A binder for this site on the molybdate transport system regulatory protein from Pseudomonadota has to satisfy two kinds of chemistry: a spread of positively charged lysines and arginines, and exposed aromatic rings beside them. The starting minibinder, 94 residues long, met the charges mainly with an aspartate-rich loop and the rings with its helices. All structures and outcomes here were predicted by a structural model, so they are plausible but untested by experiment.

Target sequence: MHRLDLKIRLHCGADIAIGPGKADLLEAIRQTGSISAAARSLGMSYRRAWLLVETMNRCFKEPLVTTLAGGRHGGGTQLTEVGVHVLRRYRDLCDQALAAVQDGLDDLGALLADPTR

Starting binder: PPLLAENLSPEKRAEYRAMAEHWLRNVPETEEEAEEEGEEYSLDEIIAFLLAPDDDDDDDDGPRMTEEEMAAEDAKLRQMFQLLLAHFEEMERQ

Predicted starting complex, target first:
């Protein structure tokens, strides 16, 4: 049984604009409506989650996450339309990349030693 | 080091204020947190703490903090956010 991990990162200067961890955080924010709840669900500190959001919002032409005091829906955190689009496109990109390498994975997998002995 | 807080744009101040107010509203204070009187921190020190790099990035597979570690982090964050808001209110009273 073989497993492939793909870690695709889009760079914006010295920053990573989006990658696997940031995508997971966007999904968690979408599900929970809160950066703190999202961070807790992912086992990361709130400070780290906030820094990841700030980096994404700085790297893209429009913010991906809104947390301002004038929250549109009663003080919650939510993805913007751009944020939803970026998350979906990133997930699709990763799925396409994984599918593209599957035949090569099968070939390499046939060369791997049997994990049981 | 430069005076980070005095160089913050009004938009950034609003973002930090909104972040602090939102977090404090949604994360309840524990008994341990209620007993602590905060150390004095300058606004620059608070901003530096909030922005300090944790780990470069985001390909660590591990949610890894224990409940105890998360509680300690929450206590520190509460202290810093409360001081942040107090600094902003003092600046507005000027």
């Amino acid at each position: 049984m073989h497993r492939l991990d793909l870690k695709i990162r889009l760079h914006c200067g010295a920053d990573i604009a989006i990658g696997p961890g940031k995508a997971d955080l966007l999904e968690a924010i979408r599900q929970t409506g809160s950066i703190s709840a999202a961070a807790r669900s992912l086992g990361m500190s709130y400070r780290r989650a906030w820094l990841l959001v700030e980096t994404m919002n700085r790297c893209f032409k429009e913010p991906l996450v809104t947390t301002l005091a004038g929250g549109r829906h009663g003080g919650g955190t939510q993805l913007t339309e751009v944020g939803v689009h970026v998350l979906r496109r990133y997930r699709d990109l990763c799925d396409q990349a994984l599918a593209a390498v599957q035949d090569g994975l099968d070939d390499l997998g046939a060369l791997l030693a049997d994990p049981t002995r | 080091p430069p005076l980070l807080a005095e160089n913050l744009s009004p938009e950034k101040r609003a973002e930090y204020r909104a972040m602090a107010e939102h977090w404090l509203r949604n994360v309840p204070e524990t008994e341990e947190e209620a007993e602590e009187e905060g150390e004095e921190y300058s606004l620059d020190e608070i901003i530096a703490f909030l922005l300090a790099p944790d780990d470069d990035d985001d390909d660590d597979d591990g949610p890894r903090m224990t409940e105890e570690e998360m509680a300690a982090e929450d206590a520190k964050l509460r202290q810093m956010f409360q001081l942040l808001l107090a600094h902003f209110e003092e600046m507005e009273r000027q």

Each mutant was made from, and compared with, the baseline, meaning the best design up to that point.

## Mutant 1: L50N, D57Y, L77R

Together, L50N, D57Y and L77R scored below the starting design. Binder L50 in helix 3 and D57 in the loop had only grazed the target, while L77 in helix 4 had rested against target Y46. The mutant could not be placed reliably, and no single edit could be blamed.

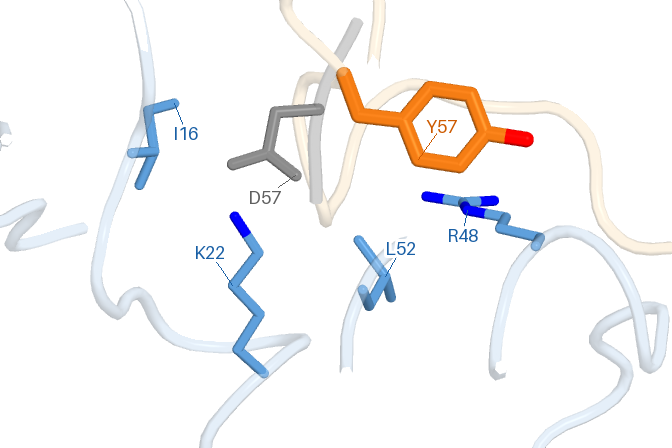
D57Y near target I16, K22, R48 and L52, with the old side chain gray, the new one orange and target residues blue. Throughout, dashed lines are the polar contacts of just the one model drawn; the description keeps to bonds found in a majority of the models.

## Mutant 2: Y16R, E73N, L77V

The combination of Y16R, E73N and L77V ranked lower. Binder Y16 in helix 1 had lain against target W50, and binder E73 and L77 against target S45 and Y46, respectively. Reduced nonpolar cover for the rings may have mattered, but the binding mode was too uncertain to tell.

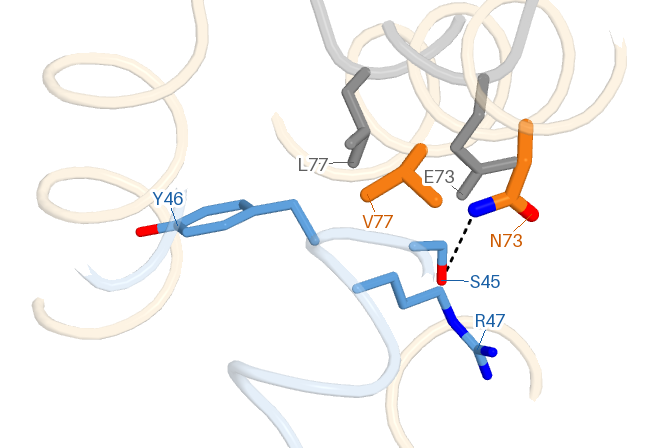
E73N and L77V beside target S45, Y46 and R47.

## Mutant 3: E73Y

E73Y increased predicted affinity greatly and became the baseline. The glutamate in helix 4 had packed against target S45. Tyrosine kept that contact, added packing against target Y46 and hydrogen-bonded to the backbone of Y46 and R47, probably seating the helix better. Elsewhere, binder E15 gained a hydrogen bond to target W50 and binder M19 engaged target Y46 and R47 more fully, although binder D59 lost its salt bridge to target R9.

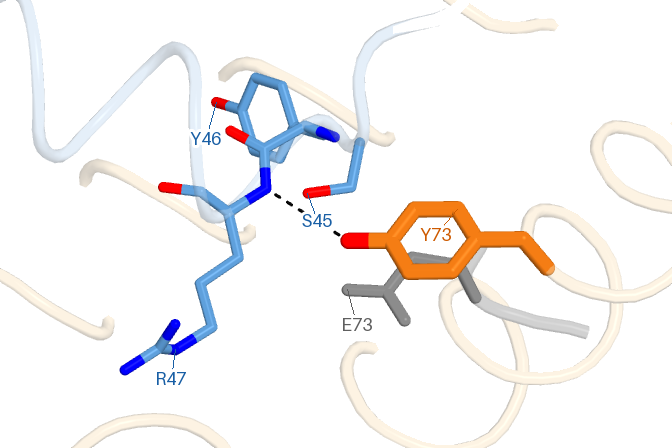
E73Y with target S45, Y46 and R47.

## Mutant 4: L50H

L50H was expected to hurt badly. The leucine had only brushed target R47, yet with histidine the model found no dependable arrangement. So light a contact did not explain the loss; a polar ring may have disturbed the binder's own packing around helix 3.

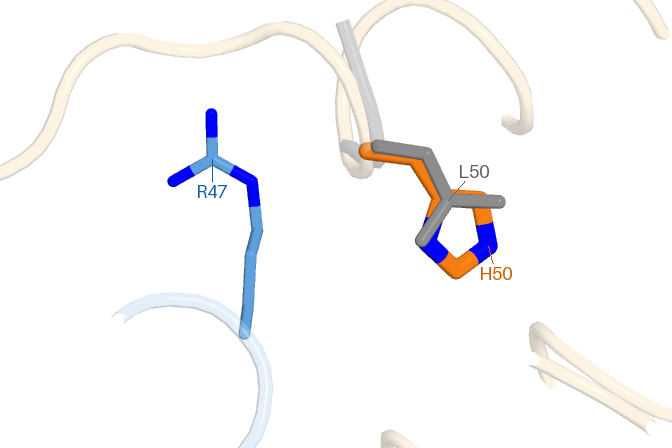
L50H next to target R47.

## Mutant 5: F81I

With F81I, predicted affinity decreased sharply. Binder F81 in helix 4 had packed against target Y46, and the mutant had no well-defined placement. Isoleucine is also hydrophobic, so the phenylalanine's flat shape or longer reach was probably what counted.

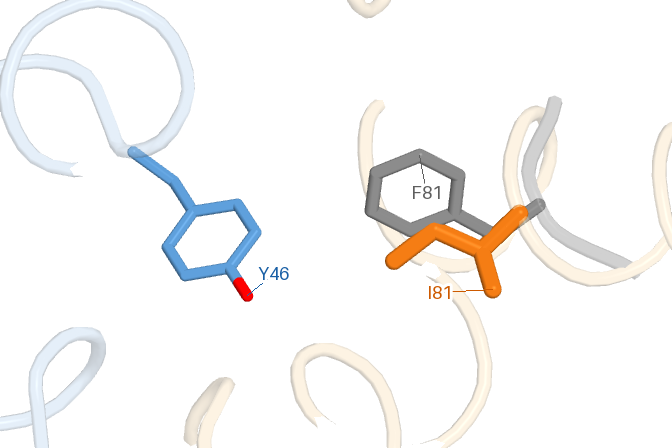
F81I, overlaid on the earlier design's pose, with target Y46.

## Mutant 6: F49L

F49L scored far below the baseline. Binder F49 in helix 3 had lain against target R47 and hydrogen-bonded to it through the backbone. Leucine left the complex unresolved. An aromatic face suits an arginine side chain, and a smaller aliphatic group may have been a poor substitute.

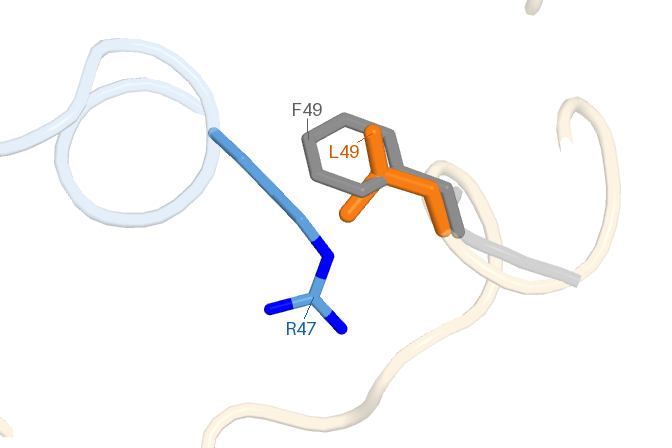
F49L, superimposed on the earlier design's pose, with target R47.

## Mutant 7: N26F

The N26F mutant ranked much lower. Asparagine in helix 1 had lightly touched target S34, S36 and G75, whereas phenylalanine only skimmed G75. The hydrogen bond from binder E15 to target W50 disappeared, as did the packing of binder F49 against target R47. A bulky ring probably fitted this polar spot poorly and shifted the binder.

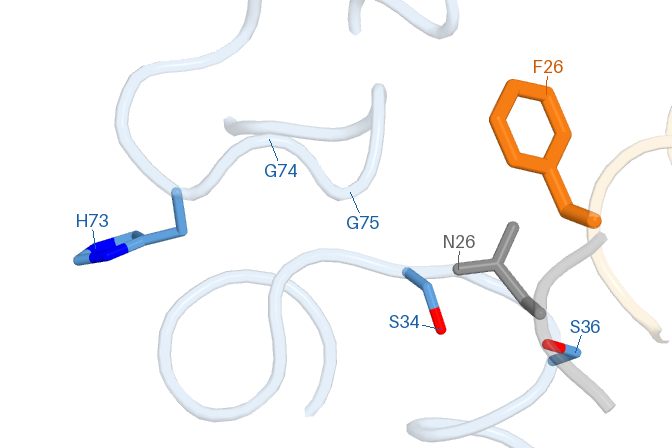
N26F among target S34, S36, H73, G74 and G75.

## Mutant 8: R25L, D58A, F81W

R25L, D58A and F81W together lowered predicted affinity steeply. Binder R25 had made no persistent contact, D58 had grazed target K22 and R48, and F81 had leaned on target Y46. No trustworthy complex emerged. Losing an acid near basic residues or enlarging the ring were both possible causes.

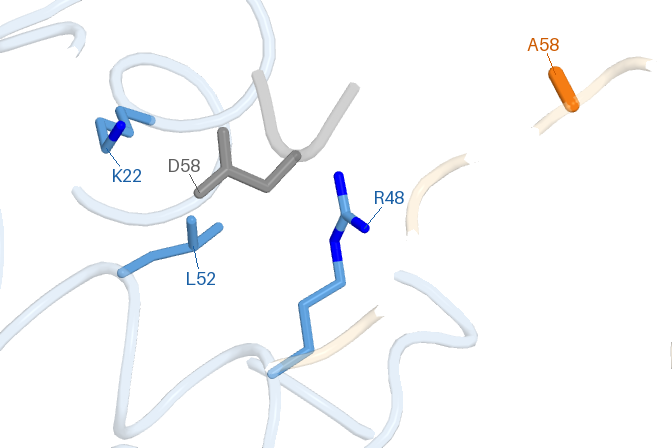
D58A, laid over the earlier design's pose, with target K22, R48 and L52.

## Mutant 9: M70H

M70H scored above the baseline and was carried forward. Methionine in helix 4 had packed against target R40 and G43, while histidine kept only R40, so the local contacts did not explain the gain. A small shift of the binder may have contributed: its H22 and N26 gained hydrogen bonds to the backbone of target I35 and G75, respectively, and its D54 settled against target L51. Binder D57 lost a salt bridge to target R9.

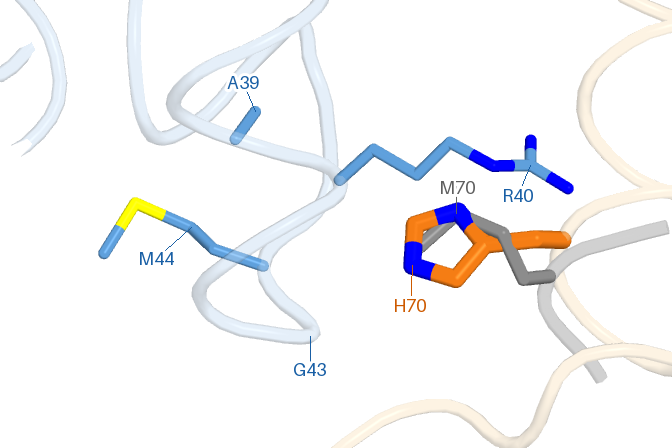
M70H with target A39, R40, G43 and M44.

## Mutant 10: W23R, N26D, F49M

The mutant carrying W23R, N26D and F49M fell far below the baseline. Binder W23 and F49 had covered target Y46 and R47, and binder N26 had bonded to the backbone of target G75. The new placement was uncertain. Removing both aromatic side chains was a plausible cause, though no edit was isolated.

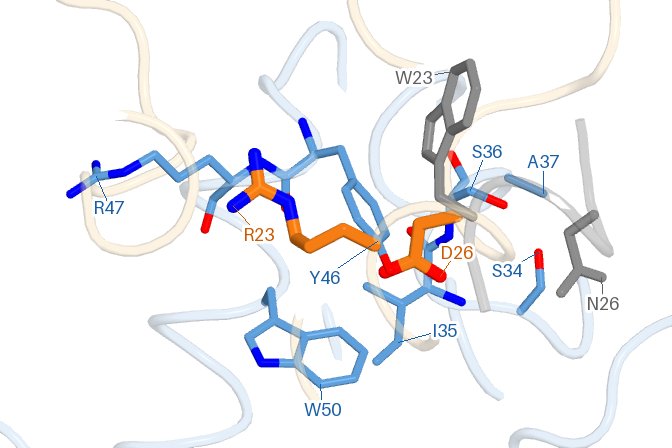
N26D and W23R, overlaid on the earlier design's pose, with target residues including S34, Y46 and W50.

## Mutant 11: E15S, N26D, Y73E

E15S, N26D and Y73E together increased predicted affinity, and all three entered the baseline. Binder E15 had hydrogen-bonded to target W50 but sat near the like charge of target E54. Serine removed that repulsion and bonded to E54 instead. Binder D26 kept the bond to the backbone of target G75 and added one to target S34.

Binder position 73 returned to glutamate, losing its packing against target Y46 but touching S45 and bonding to the Y46 backbone. The polar gains in helix 1 may have outweighed the loss of the ring, but credit could not be divided among the edits.

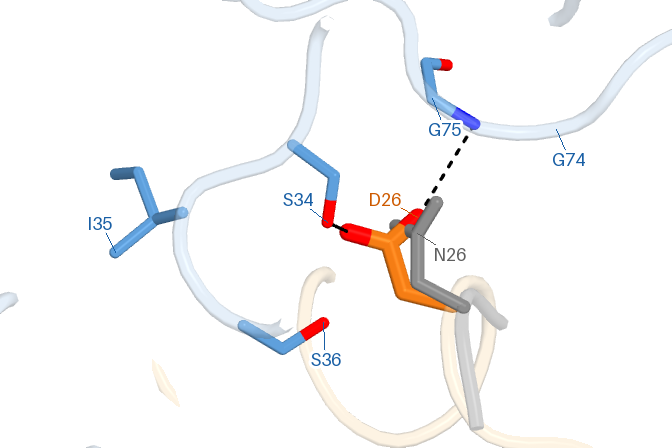
N26D with target S34, I35, S36, G74 and G75.

## Mutant 12: L50M

L50M left predicted affinity about the same and was not kept. Both residues hydrogen-bonded to target R47 through the binder's backbone. Methionine, similarly sized and nonpolar, probably held that backbone as leucine had.

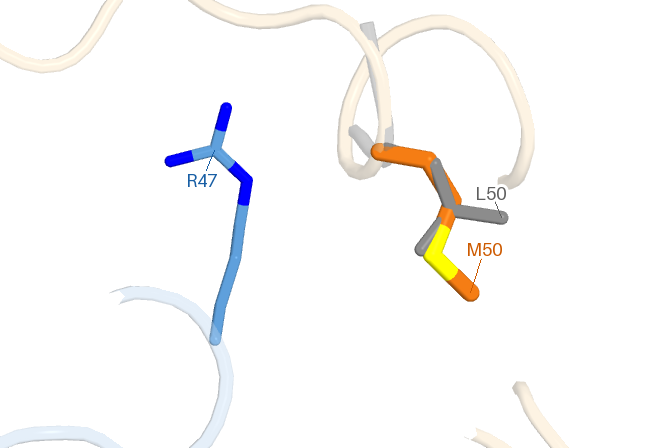
L50M beside target R47.

## Mutant 13: P63Q

P63Q ranked level with the baseline, which stayed in place. Proline and glutamine at this loop position both made only glancing contact with target G43. A backbone hydrogen bond between binder D58 and target G21 vanished without evident cost.

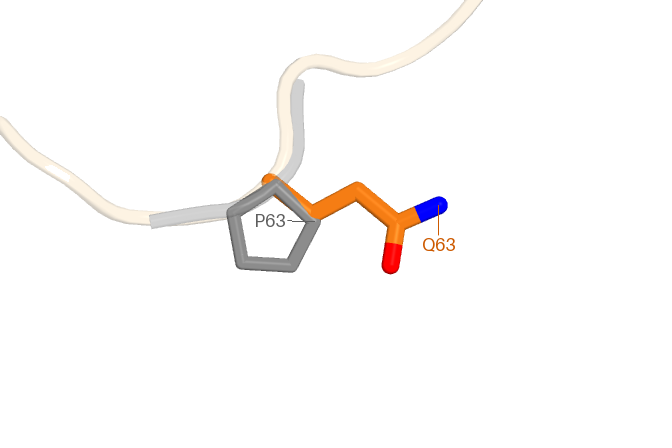
P63Q, with no target residue close enough to be drawn.

## Mutant 14: A52Q

A52Q was expected neither to help nor to hurt, and was dropped. This loop residue bonded to target R47 through its backbone before and after, which probably made the side chain unimportant. Binder D58 again lost its backbone bond to target G21.

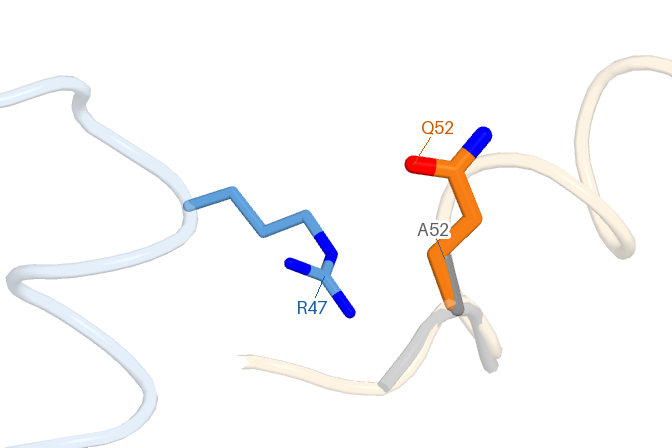
A52Q near target R47.

## Mutant 15: R64K

R64K scored about the same, so arginine remained. In the loop, it had packed against target G43 and hydrogen-bonded to the backbone of target L42. Lysine kept only the packing, suggesting that the bond added little.

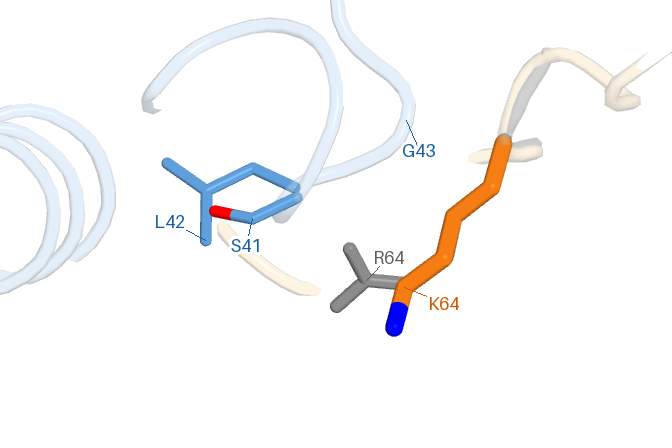
R64K with target S41, L42 and G43.

## Mutant 16: R25A

Predicted affinity hardly moved with R25A, and the edit was not adopted. The arginine in helix 1 had bonded to the backbone of target L68 and G75, while alanine merely brushed target G71 to G74. Those bonds may have been worth little, or offset by a new backbone bond from binder D58 to target R9.

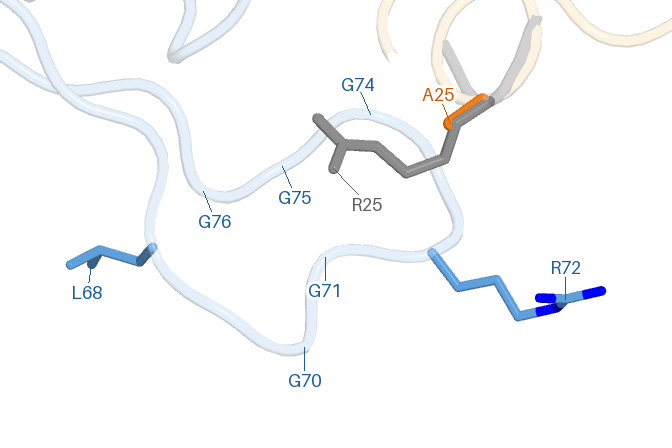
R25A facing target L68, G70, G71, R72, G74, G75 and G76.

## Mutant 17: H70F

H70F ranked alongside the baseline without replacing it. Phenylalanine kept the histidine's packing against target R40 and G43 and added M44. Binder M65 lost its own contact with M44, binder E67 lost its salt bridge to R40, and binder D58 gained a backbone bond to target R9. The changes appeared to cancel.

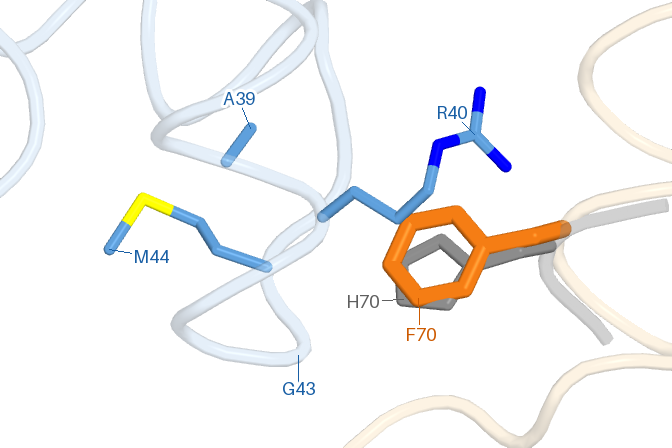
H70F with target A39, R40, G43 and M44.

## Mutant 18: L50A

L50A decreased predicted affinity and was set aside. The backbone hydrogen bond from this position to target R47 was lost, leaving no lasting contact, and binder D58 traded its backbone bond to target G21 for one to R9. With methionine tolerated and histidine not, a sizeable nonpolar side chain seemed necessary to support helix 3.

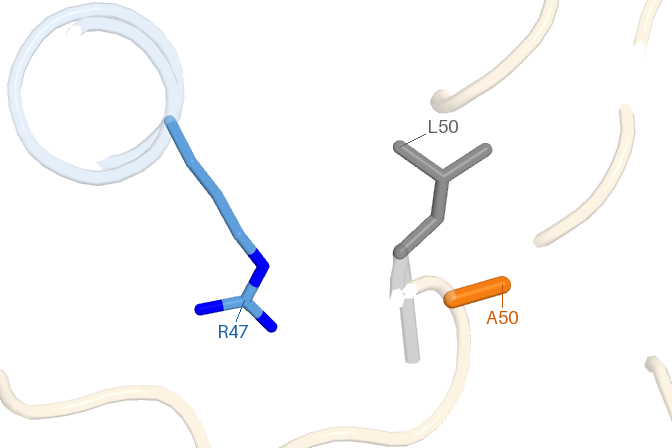
L50A beside target R47.

## Final design

Mutant 11 was the best overall, ranking far above the start with a confidently predicted interface. Because position 73 had reverted, its net edits were E15S, N26D and M70H.

Final binder: PPLLAENLSPEKRASYRAMAEHWLRDVPETEEEAEEEGEEYSLDEIIAFLLAPDDDDDDDDGPRMTEEEHAAEDAKLRQMFQLLLAHFEEMERQ

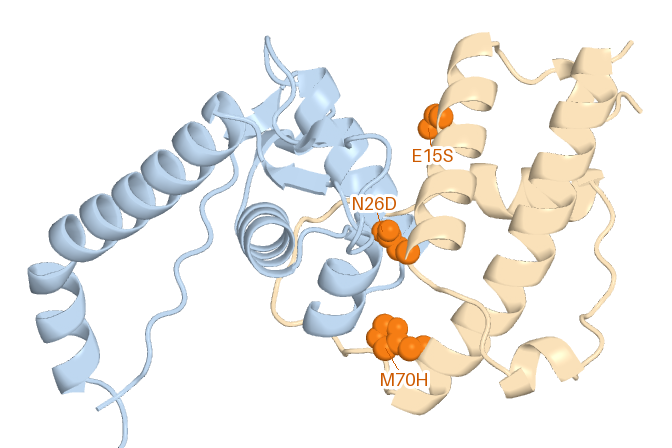
The final complex, with the target pale blue, the binder pale orange and side chains that differ from the start as orange spheres.

## What the target wanted

The predictions favored nonpolar cover for target Y46, supplied by binder M19, W23, L77 and F81, and an aromatic F49 against target R47. Phenylalanine at binder positions 49 and 81 had the clearest support, along with leucine or methionine at 50. Acids at binder positions 54 to 61 complemented the patch around target K7, K22 and R48, while binder E67 and D74 paired with target R40, though none of these was tested alone.

The preferred design had small polar residues in helix 1: serine at 15 facing target E54, and aspartate at 26 facing target S34 and G75. A ring, either histidine or phenylalanine, suited binder position 70. Tyrosine at 73 was strongly favored in the starting context, but the best design did without it. Binder positions 25, 52, 63 and 64 tolerated the single edits tried. The changes to avoid, by these predictions, were aliphatic replacements at 49 or 81, histidine or alanine at 50, and a bulky hydrophobe at 26.